# A minibinder against a Pseudomonas aeruginosa DUF6030 family protein

The target was a DUF6030 family protein from Pseudomonas aeruginosa.

Target sequence: MKLYFSFLMLLSASSAFAALPSNSPDQVCAYLTREHLPTRGWHVQDESFAGCSSNYRELGDLGTGLANNIAYYATGQGNTVSQVKIVLNLNQPQNATRSIDALKQATRVLVQNMLNKAPPAEIMSAIQHSRGNVKIDLGQTSISVVRDDWPSGKGYEMQVIIE

Starting minibinder sequence: MEEEEILAEFEQALLQLKAKFGDSDKELVELIEEFLEEPSPESLRKLYRYLSEKAKGNSQDPNFQFILVMMPEVYEYVKRKEQ

The predicted pose of the binder on its target:
Amino acid sequence: MKLYFSFLMLLSASSAFAALPSNSPDQVCAYLTREHLPTRGWHVQDESFAGCSSNYRELGDLGTGLANNIAYYATGQGNTVSQVKIVLNLNQPQNATRSIDALKQATRVLVQNMLNKAPPAEIMSAIQHSRGNVKIDLGQTSISVVRDDWPSGKGYEMQVIIE
Amino acid sequence: MEEEEILAEFEQALLQLKAKFGDSDKELVELIEEFLEEPSPESLRKLYRYLSEKAKGNSQDPNFQFILVMMPEVYEYVKRKEQ
């Protein structure tokens, strides 16, 4: 039990700076349930960290390893969500097309639920072309697309972040 | 049912972490494989210590964040199963 205190404090240091729009954690944690990314509900782990996550939902074809997969999670403190992410793991990067379509669809639903609007065209273009380093500032929130090519060289991640 | 699902989900997250970092970090692979072969408080604790050091440079990595969200529940699960 005490083993986890120090670990959680190190990881939550960067997530506490801004609150997302006023939706409750329970609502935010459920935003992608219809997209087959249900979470296990919001859990306050300590003073510095709270969150909810889905499982990694497998997408499409298996290669000689893990399938491409997609996940959703939210993090924050107490009863305040400060960040949500959709993460697409391209374990089979040669089979990206359907997986990119899944990320696009999940992003449309997330942005509609959080902001009552369609995602900016630049965000959708970044997803479509597997491009990262895009951030759109919407005043009180921002939407980012990040690409992370893995150190192993075997695949990459695409992340859509609202914070 | 949900308890067995939490371990399976955690193991999936560990396999994803191995896919991302496994060729560059052999100790990570060994600790993950030790846990997957014998889930226990001891093998989890060894993995946790190593992961906490790695997380210092990877605090926004989604795979580390996902594992950290799950860690307390997984620890309670493996502790109960060992008894």
């Amino acid at each position: 039990m005490k083993l986890y205190f120090s670990f959680l404090m190190l990881l939550s240091a960067s997530s506490a700076f801004a609150a997302l729009p006023s939706n409750s954690p329970d609502q935010v944690c459920a935003y992608l349930t219809r997209e087959h990314l249900p979470t296990r509900g919001w859990h306050v782990q300590d003073e510095s960290f709270a969150g909810c996550s889905s499982n990694y939902r497998e997408l499409g074809d298996l290669g000689t390893g893990l399938a491409n997969n997609i996940a959703y999670y939210a993090t924050g403190q107490g009863n305040t969500v400060s960040q949500v992410k959709i993460v697409l793991n391209l374990n089979q990067p040669q089979n990206a097309t359907r997986s990119i379509d899944a990320l696009k669809q999940a992003t449309r639903v997330l942005v509609q639920n959080m902001l009552n609007k369609a995602p900016p065209a630049e965000i959708m273009s970044a997803i479509q072309h597997s491009r990262g380093n895009v951030k759109i500032d919407l005043g009180q929130t921002s939407i980012s697309v990040v690409r992370d090519d893995w150190p192993s060289g075997k695949g990459y991640e695409m992340q859509v972040i609202i914070e | 049912m949900e308890e067995e699902e939490i371990l399976a989900e955690f193991e999936q997250a560990l396999l994803q972490l191995k896919a991302k970092f496994g060729d560059s970090d052999k100790e990570l692979v060994e600790l993950i494989e030790e846990f997957l072969e014998e889930p226990s408080p001891e093998s989890l604790r060894k993995l946790y210590r190593y992961l906490s050091e790695k997380a210092k440079g990877n605090s926004q990595d989604p795979n580390f964040q996902f594992i950290l969200v799950m860690m307390p529940e997984v620890y309670e699960y493996v502790k109960r199963k060992e008894q």

All structures and binding effects here were computed, and none was tested by experiment.

## Helices 4 and 1 against the target's strands

We began with P62K, in the binder's helix 4, which was predicted to strengthen binding. Proline had rested against target Y73, V87 and Q159. Lysine kept Y73, hydrogen-bonded to Q83 and lay along K85, despite their like charges. Its reach and polar tip may have helped, although the whole binder also shifted. This design became the parent, the best so far and the base for further replacements.

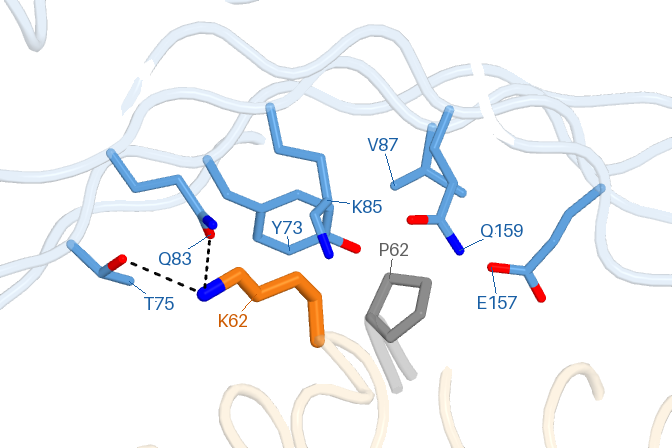
P62K near target Y73, Q83 and K85, with the old side chain gray, the new one orange and target residues blue. Only one of the repeated predictions is pictured each time, with dashes for its possible hydrogen bonds; the description keeps to bonds found in a majority of the models.

Next, Q12I and A13L in helix 1, together with K62S, left predicted binding about the same. Both helix 1 positions still touched target Y56. Serine gave up lysine's partners for contact with target V87 and a hydrogen bond to E157. Gains and losses may have cancelled, but we could not separate them, and the parent stayed.

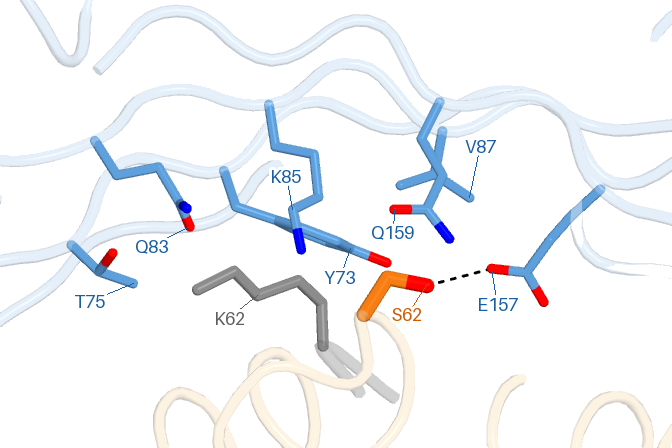
K62S among target Y73, Q83, K85, V87 and E157.

With Q16Y, in helix 1, the design was expected to be a much weaker binder. Glutamine had hydrogen-bonded to target N69 and N91. Tyrosine reached W150 and bonded to E157, but lost both of those links. An amide can donate and accept hydrogen bonds in a small space, and the bulky ring was apparently a poor substitute.

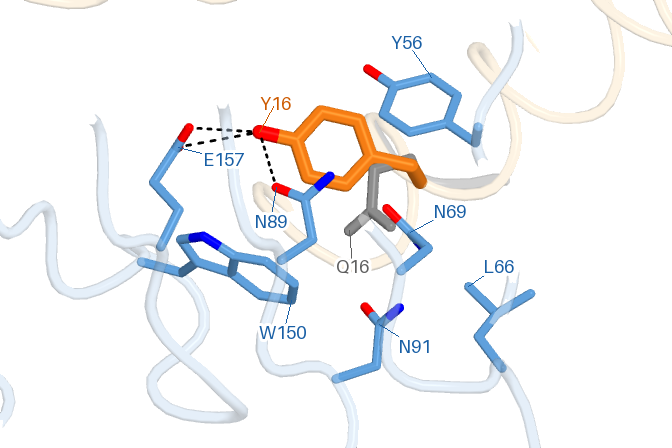
Q16Y beside target N69, N91, W150 and E157.

Back in helix 4, the predicted effect of F66D was positive. Phenylalanine had leaned on target S53 and Y73, whereas aspartate formed a salt bridge with R40 and a hydrogen bond to S53. Binder K62 also gained bonds to target S53 and the S54 backbone. A small acid probably suited this polar patch better than a ring did. The new parent carried P62K and F66D.

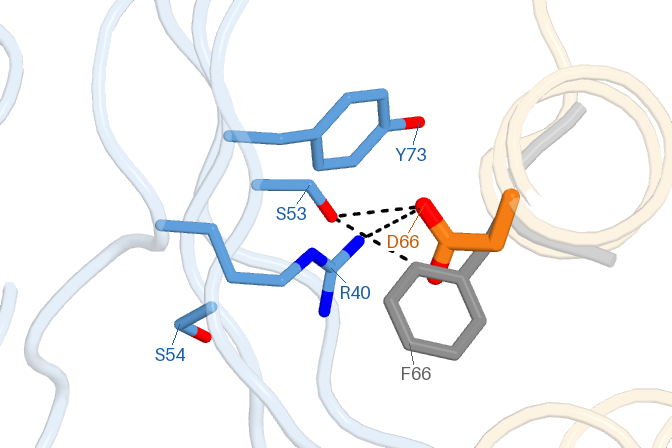
F66D with target R40, S53, S54 and Y73.

One turn along, V69G was predicted to weaken binding. Valine had only grazed target Q45, and glycine made no lasting contact. The binder shifted, however, and D66 lost its salt bridge with target R40. Glycine tends to destabilize helices, which may have mattered more than the small contact it removed.

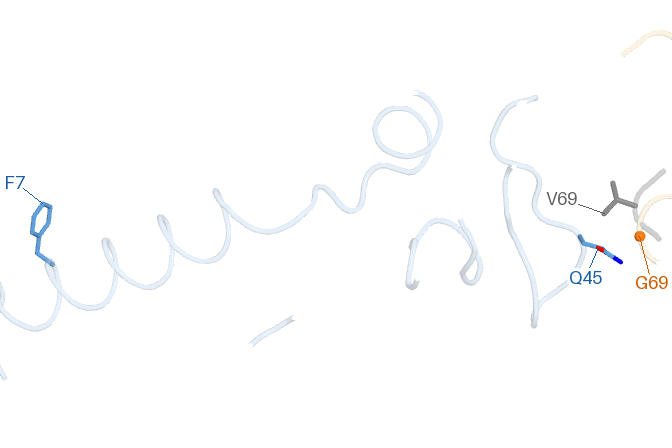
V69G near target F7 and Q45.

## The edges of the interface

We then came to F21Y in helix 1, combined with M71L and P72W in helix 4, and the predicted effect was negative. Tyrosine preserved phenylalanine's contact with target P151. Binder M71 and P72 had both touched target F5, but neither replacement held a contact, and the binder moved. No single replacement could be blamed, and the parent was kept.

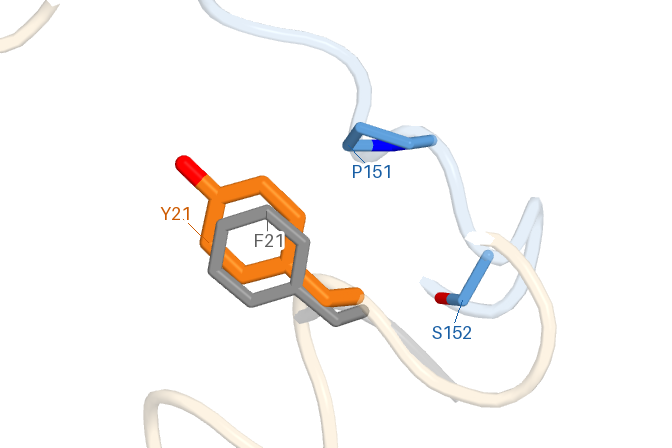
F21Y beside target P151 and S152.

In helix 2, E30K made no appreciable difference to predicted binding. Neither glutamate nor lysine had a lasting contact with the target, so the reversed charge presumably had little to act on. It was not carried forward.

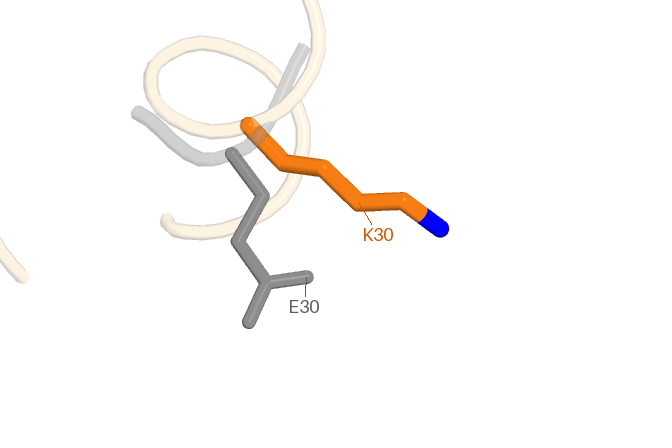
E30K, with no target residue close enough to be drawn.

P72A, in helix 4, gave a design expected to bind more weakly. Proline had touched target F5, while alanine met Q45 in a shifted complex, and binder Q60 lost its backbone hydrogen bonds to target Y73 and K85. Alanine usually suits a helix better, but here proline may have helped set the shape that met the target.

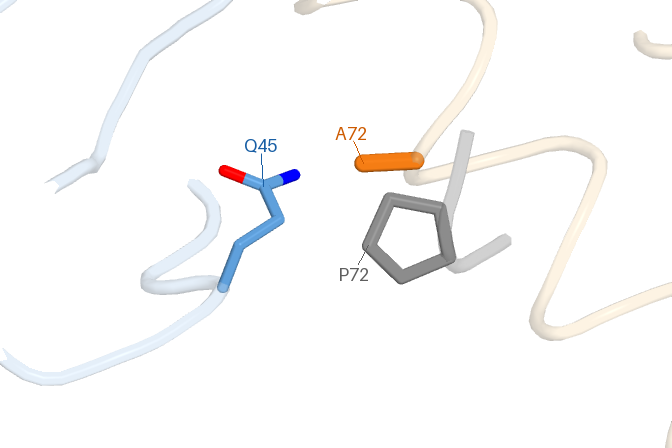
P72A near target Q45, with the old binder laid onto the new pose.

F21L, in helix 1, was also predicted to weaken binding. Phenylalanine had sat against target P151, whereas leucine merely brushed P151 and S152, and the neighboring binder K20 lost its salt bridge to target D148. Aromatic faces stack well on proline, which could explain why a branched hydrophobic side chain fell short.

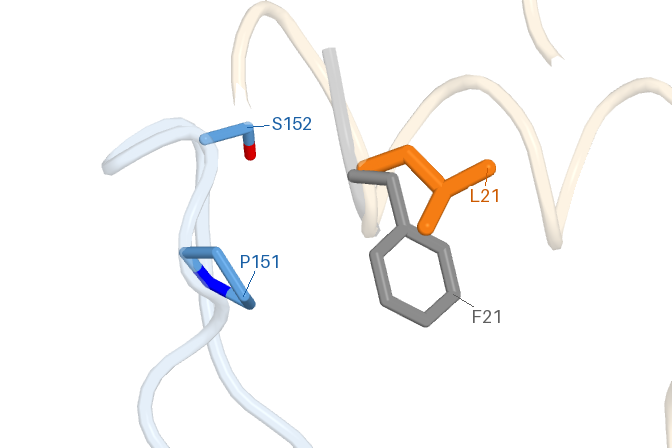
F21L next to target P151 and S152.

For Q60D, in the loop before helix 4, the predicted effect was neutral. Glutamine and aspartate both hydrogen-bonded through their backbone to target Y73 and K85. Because these bonds did not use the binder's side chain, its identity probably mattered little. The parent kept glutamine.

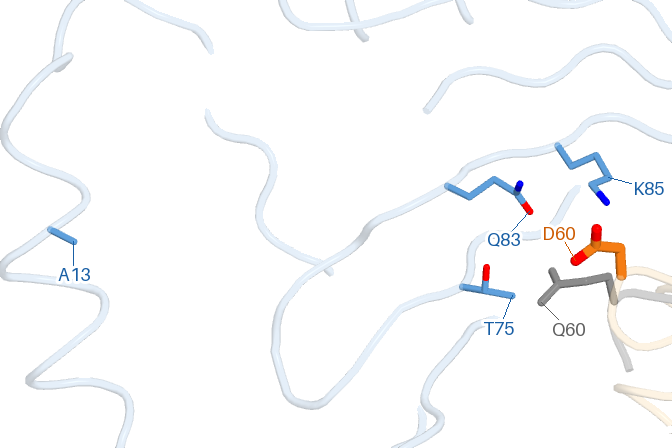
Q60D near target T75, Q83 and K85.

## Across helices 1, 3 and 4

Q16E in helix 1 arrived with Q65A and Y75F in helix 4, and together they were predicted to weaken binding greatly. Glutamate retained the hydrogen bonds to target N69 and N91. Alanine kept only a trace of glutamine's contact with target F49, and position 75 touched nothing steadily before or after. The binder shifted, and Q60 lost its backbone bonds. Placing a charge in the interface or uncovering F49 could have been costly, but neither was tested alone.

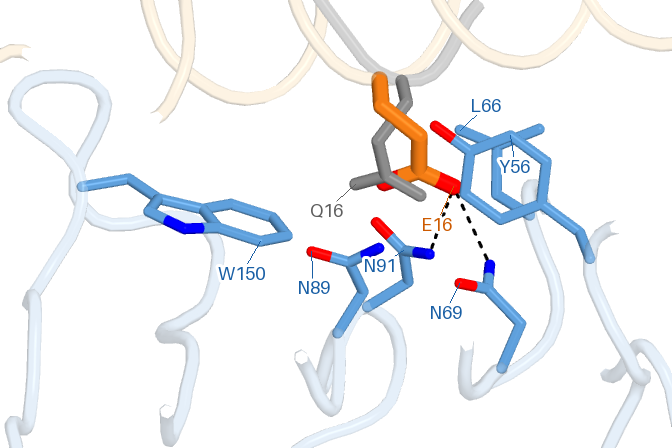
Q16E among target Y56, N69, N89 and N91.

For E9S and A19G in helix 1, with K56M in helix 3, the predicted effect was strongly negative. Serine stayed against target N55 and added a hydrogen bond, glycine preserved alanine's backbone bond to target S152, and binder position 56 remained out of contact. Those local contacts did not explain the loss. The binder again moved and lost the Q60 backbone bonds, possibly because glycine loosened helix 1, though any of the replacements could have contributed.

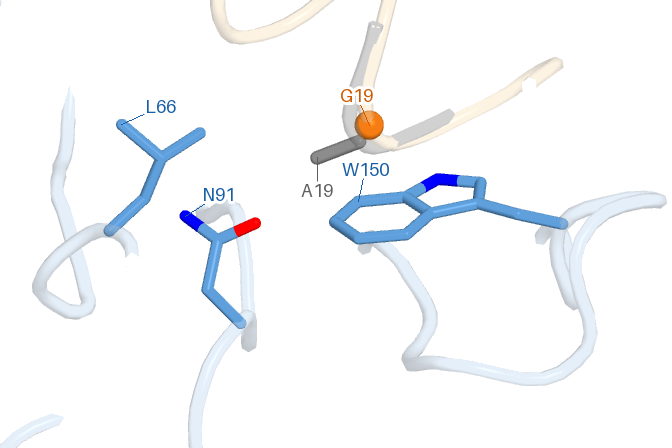
A19G near target L66, N91 and W150.

Returning to helix 4, P72S was expected to give a weaker binder. Serine lost proline's contact with target F5 and found no other partner. As with alanine, the complex rearranged and binder Q60 lost its backbone bonds. Every design lacking P72 had shifted and fared worse in the predictions, suggesting that proline helped position the binder.

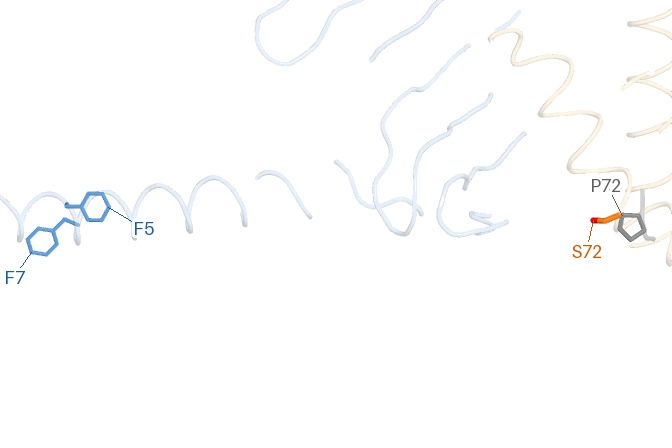
P72S near target F5 and F7.

## Around target Y56 and R40

Q12I and A13V in helix 1, together with E76Y in helix 4, were predicted to strengthen binding. Isoleucine kept glutamine's contact with target Y56, and valine reached that ring where the parent's alanine had not. Binder Q16 also met Y56, and E9 gained a hydrogen bond to its backbone. Position 76 had no lasting contact in either form.

Hydrophobic cover for the tyrosine was a plausible explanation, although no replacement was isolated, and Q12I had earlier belonged to a neutral combination. All three passed into the new parent.

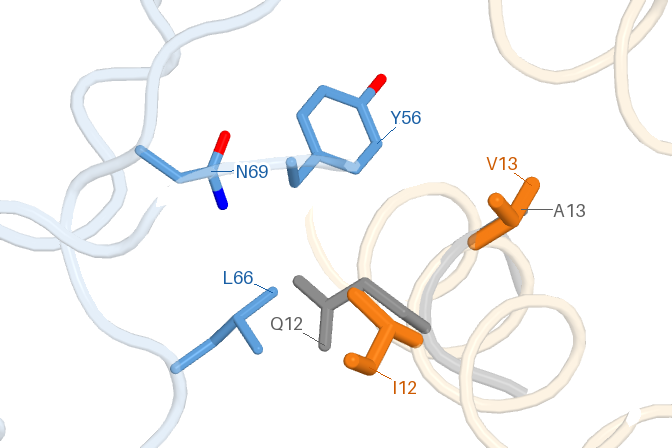
Q12I and A13V beside target Y56, L66 and N69.

With M70H, in helix 4, the predicted effect was negative. Methionine had just skimmed target R40, and histidine hydrogen-bonded to it. Yet the binder shifted, breaking the bonds from E9 to the target's Y56 backbone, Q16 to target N89, and Q60 to target Y73. The new bond evidently did not make up for what was lost.

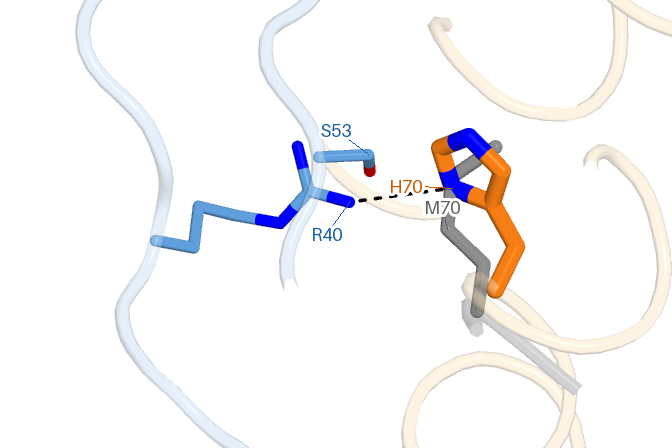
M70H near target R40 and S53, with the old binder laid onto the new pose.

In helix 1, E9V was predicted to weaken binding. Valine still touched target N55, but its side chain could not supply glutamate's hydrogen bond to the Y56 backbone. Binder L15 and Q16 also lost contact with target L66. Beside the hydrophobic patch, this position seemed to benefit from a polar tip, though that alone had not rescued the design containing E9S.

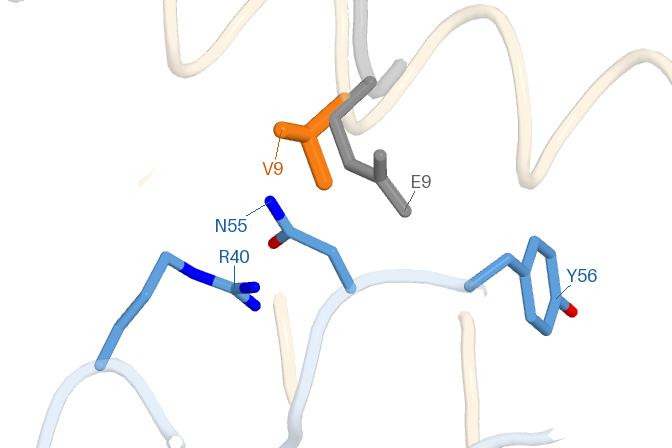
E9V with target R40, N55 and Y56.

K26E in helix 2, with M70H and E73S in helix 4, produced a design expected to be a weaker binder. Positions 26 and 73 had no lasting target contacts before or after. Histidine traded methionine's light touch on target R40 for equally light contact with S53 and S54, and binder Q60 lost its backbone bond to target K85. Since M70H alone had been unfavorable, it was the likeliest cause, and the parent stayed.

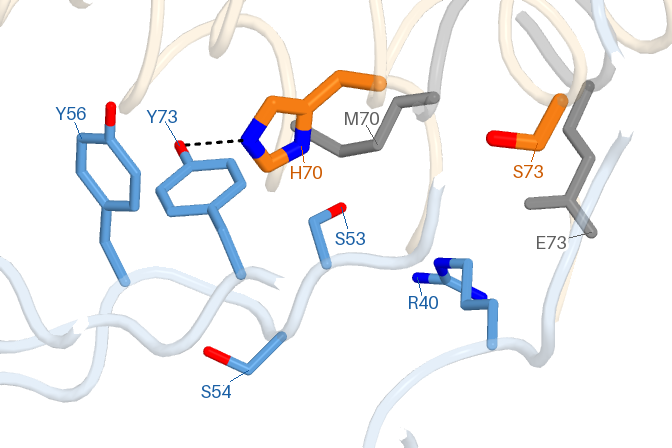
M70H and E73S near target R40, S53 and S54, with the old binder laid onto the new pose.

## What this target wants from a binder

The best design carried Q12I, A13V, P62K, F66D and E76Y. Its interface was modelled with confidence, and it was expected to be a much stronger binder than the starting design.

Final sequence: MEEEEILAEFEIVLLQLKAKFGDSDKELVELIEEFLEEPSPESLRKLYRYLSEKAKGNSQDKNFQDILVMMPEVYYYVKRKEQ

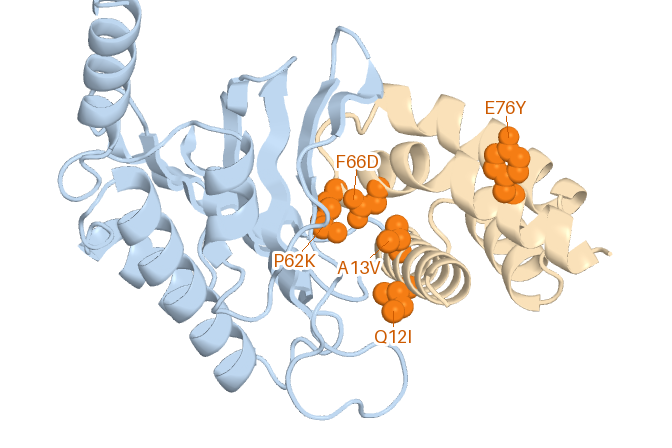
The final complex, with the target pale blue, the binder pale orange and side chains that differ from the start as orange spheres.

Along helix 1, the predictions favored hydrophobic I12 and V13 against target Y56, with the caveat that they arrived together and alongside Y76. They also favored glutamate at 9 for the Y56 backbone, glutamine at 16 for target N69, N89 and N91, and an aromatic ring at 21 against target P151. Binder K20, never varied, formed a salt bridge with target E157.

In helix 4, they favored polar side chains facing target S53. These were a long lysine at 62, which also lay against target Y56, A71 and Y73, and a short aspartate at 66, whose earlier salt bridge with R40 was absent from the final model. Position 60 accepted glutamine or aspartate, and its backbone bonds to target Y73 and K85 were often lost in designs predicted to bind more weakly.

The replacements to avoid, by these predictions, were valine at 9, tyrosine at 16, leucine at 21, glycine at 69, histidine at 70 and the removal of proline at 72. An added hydrogen bond was no guarantee of stronger predicted binding when it came at the expense of existing contacts.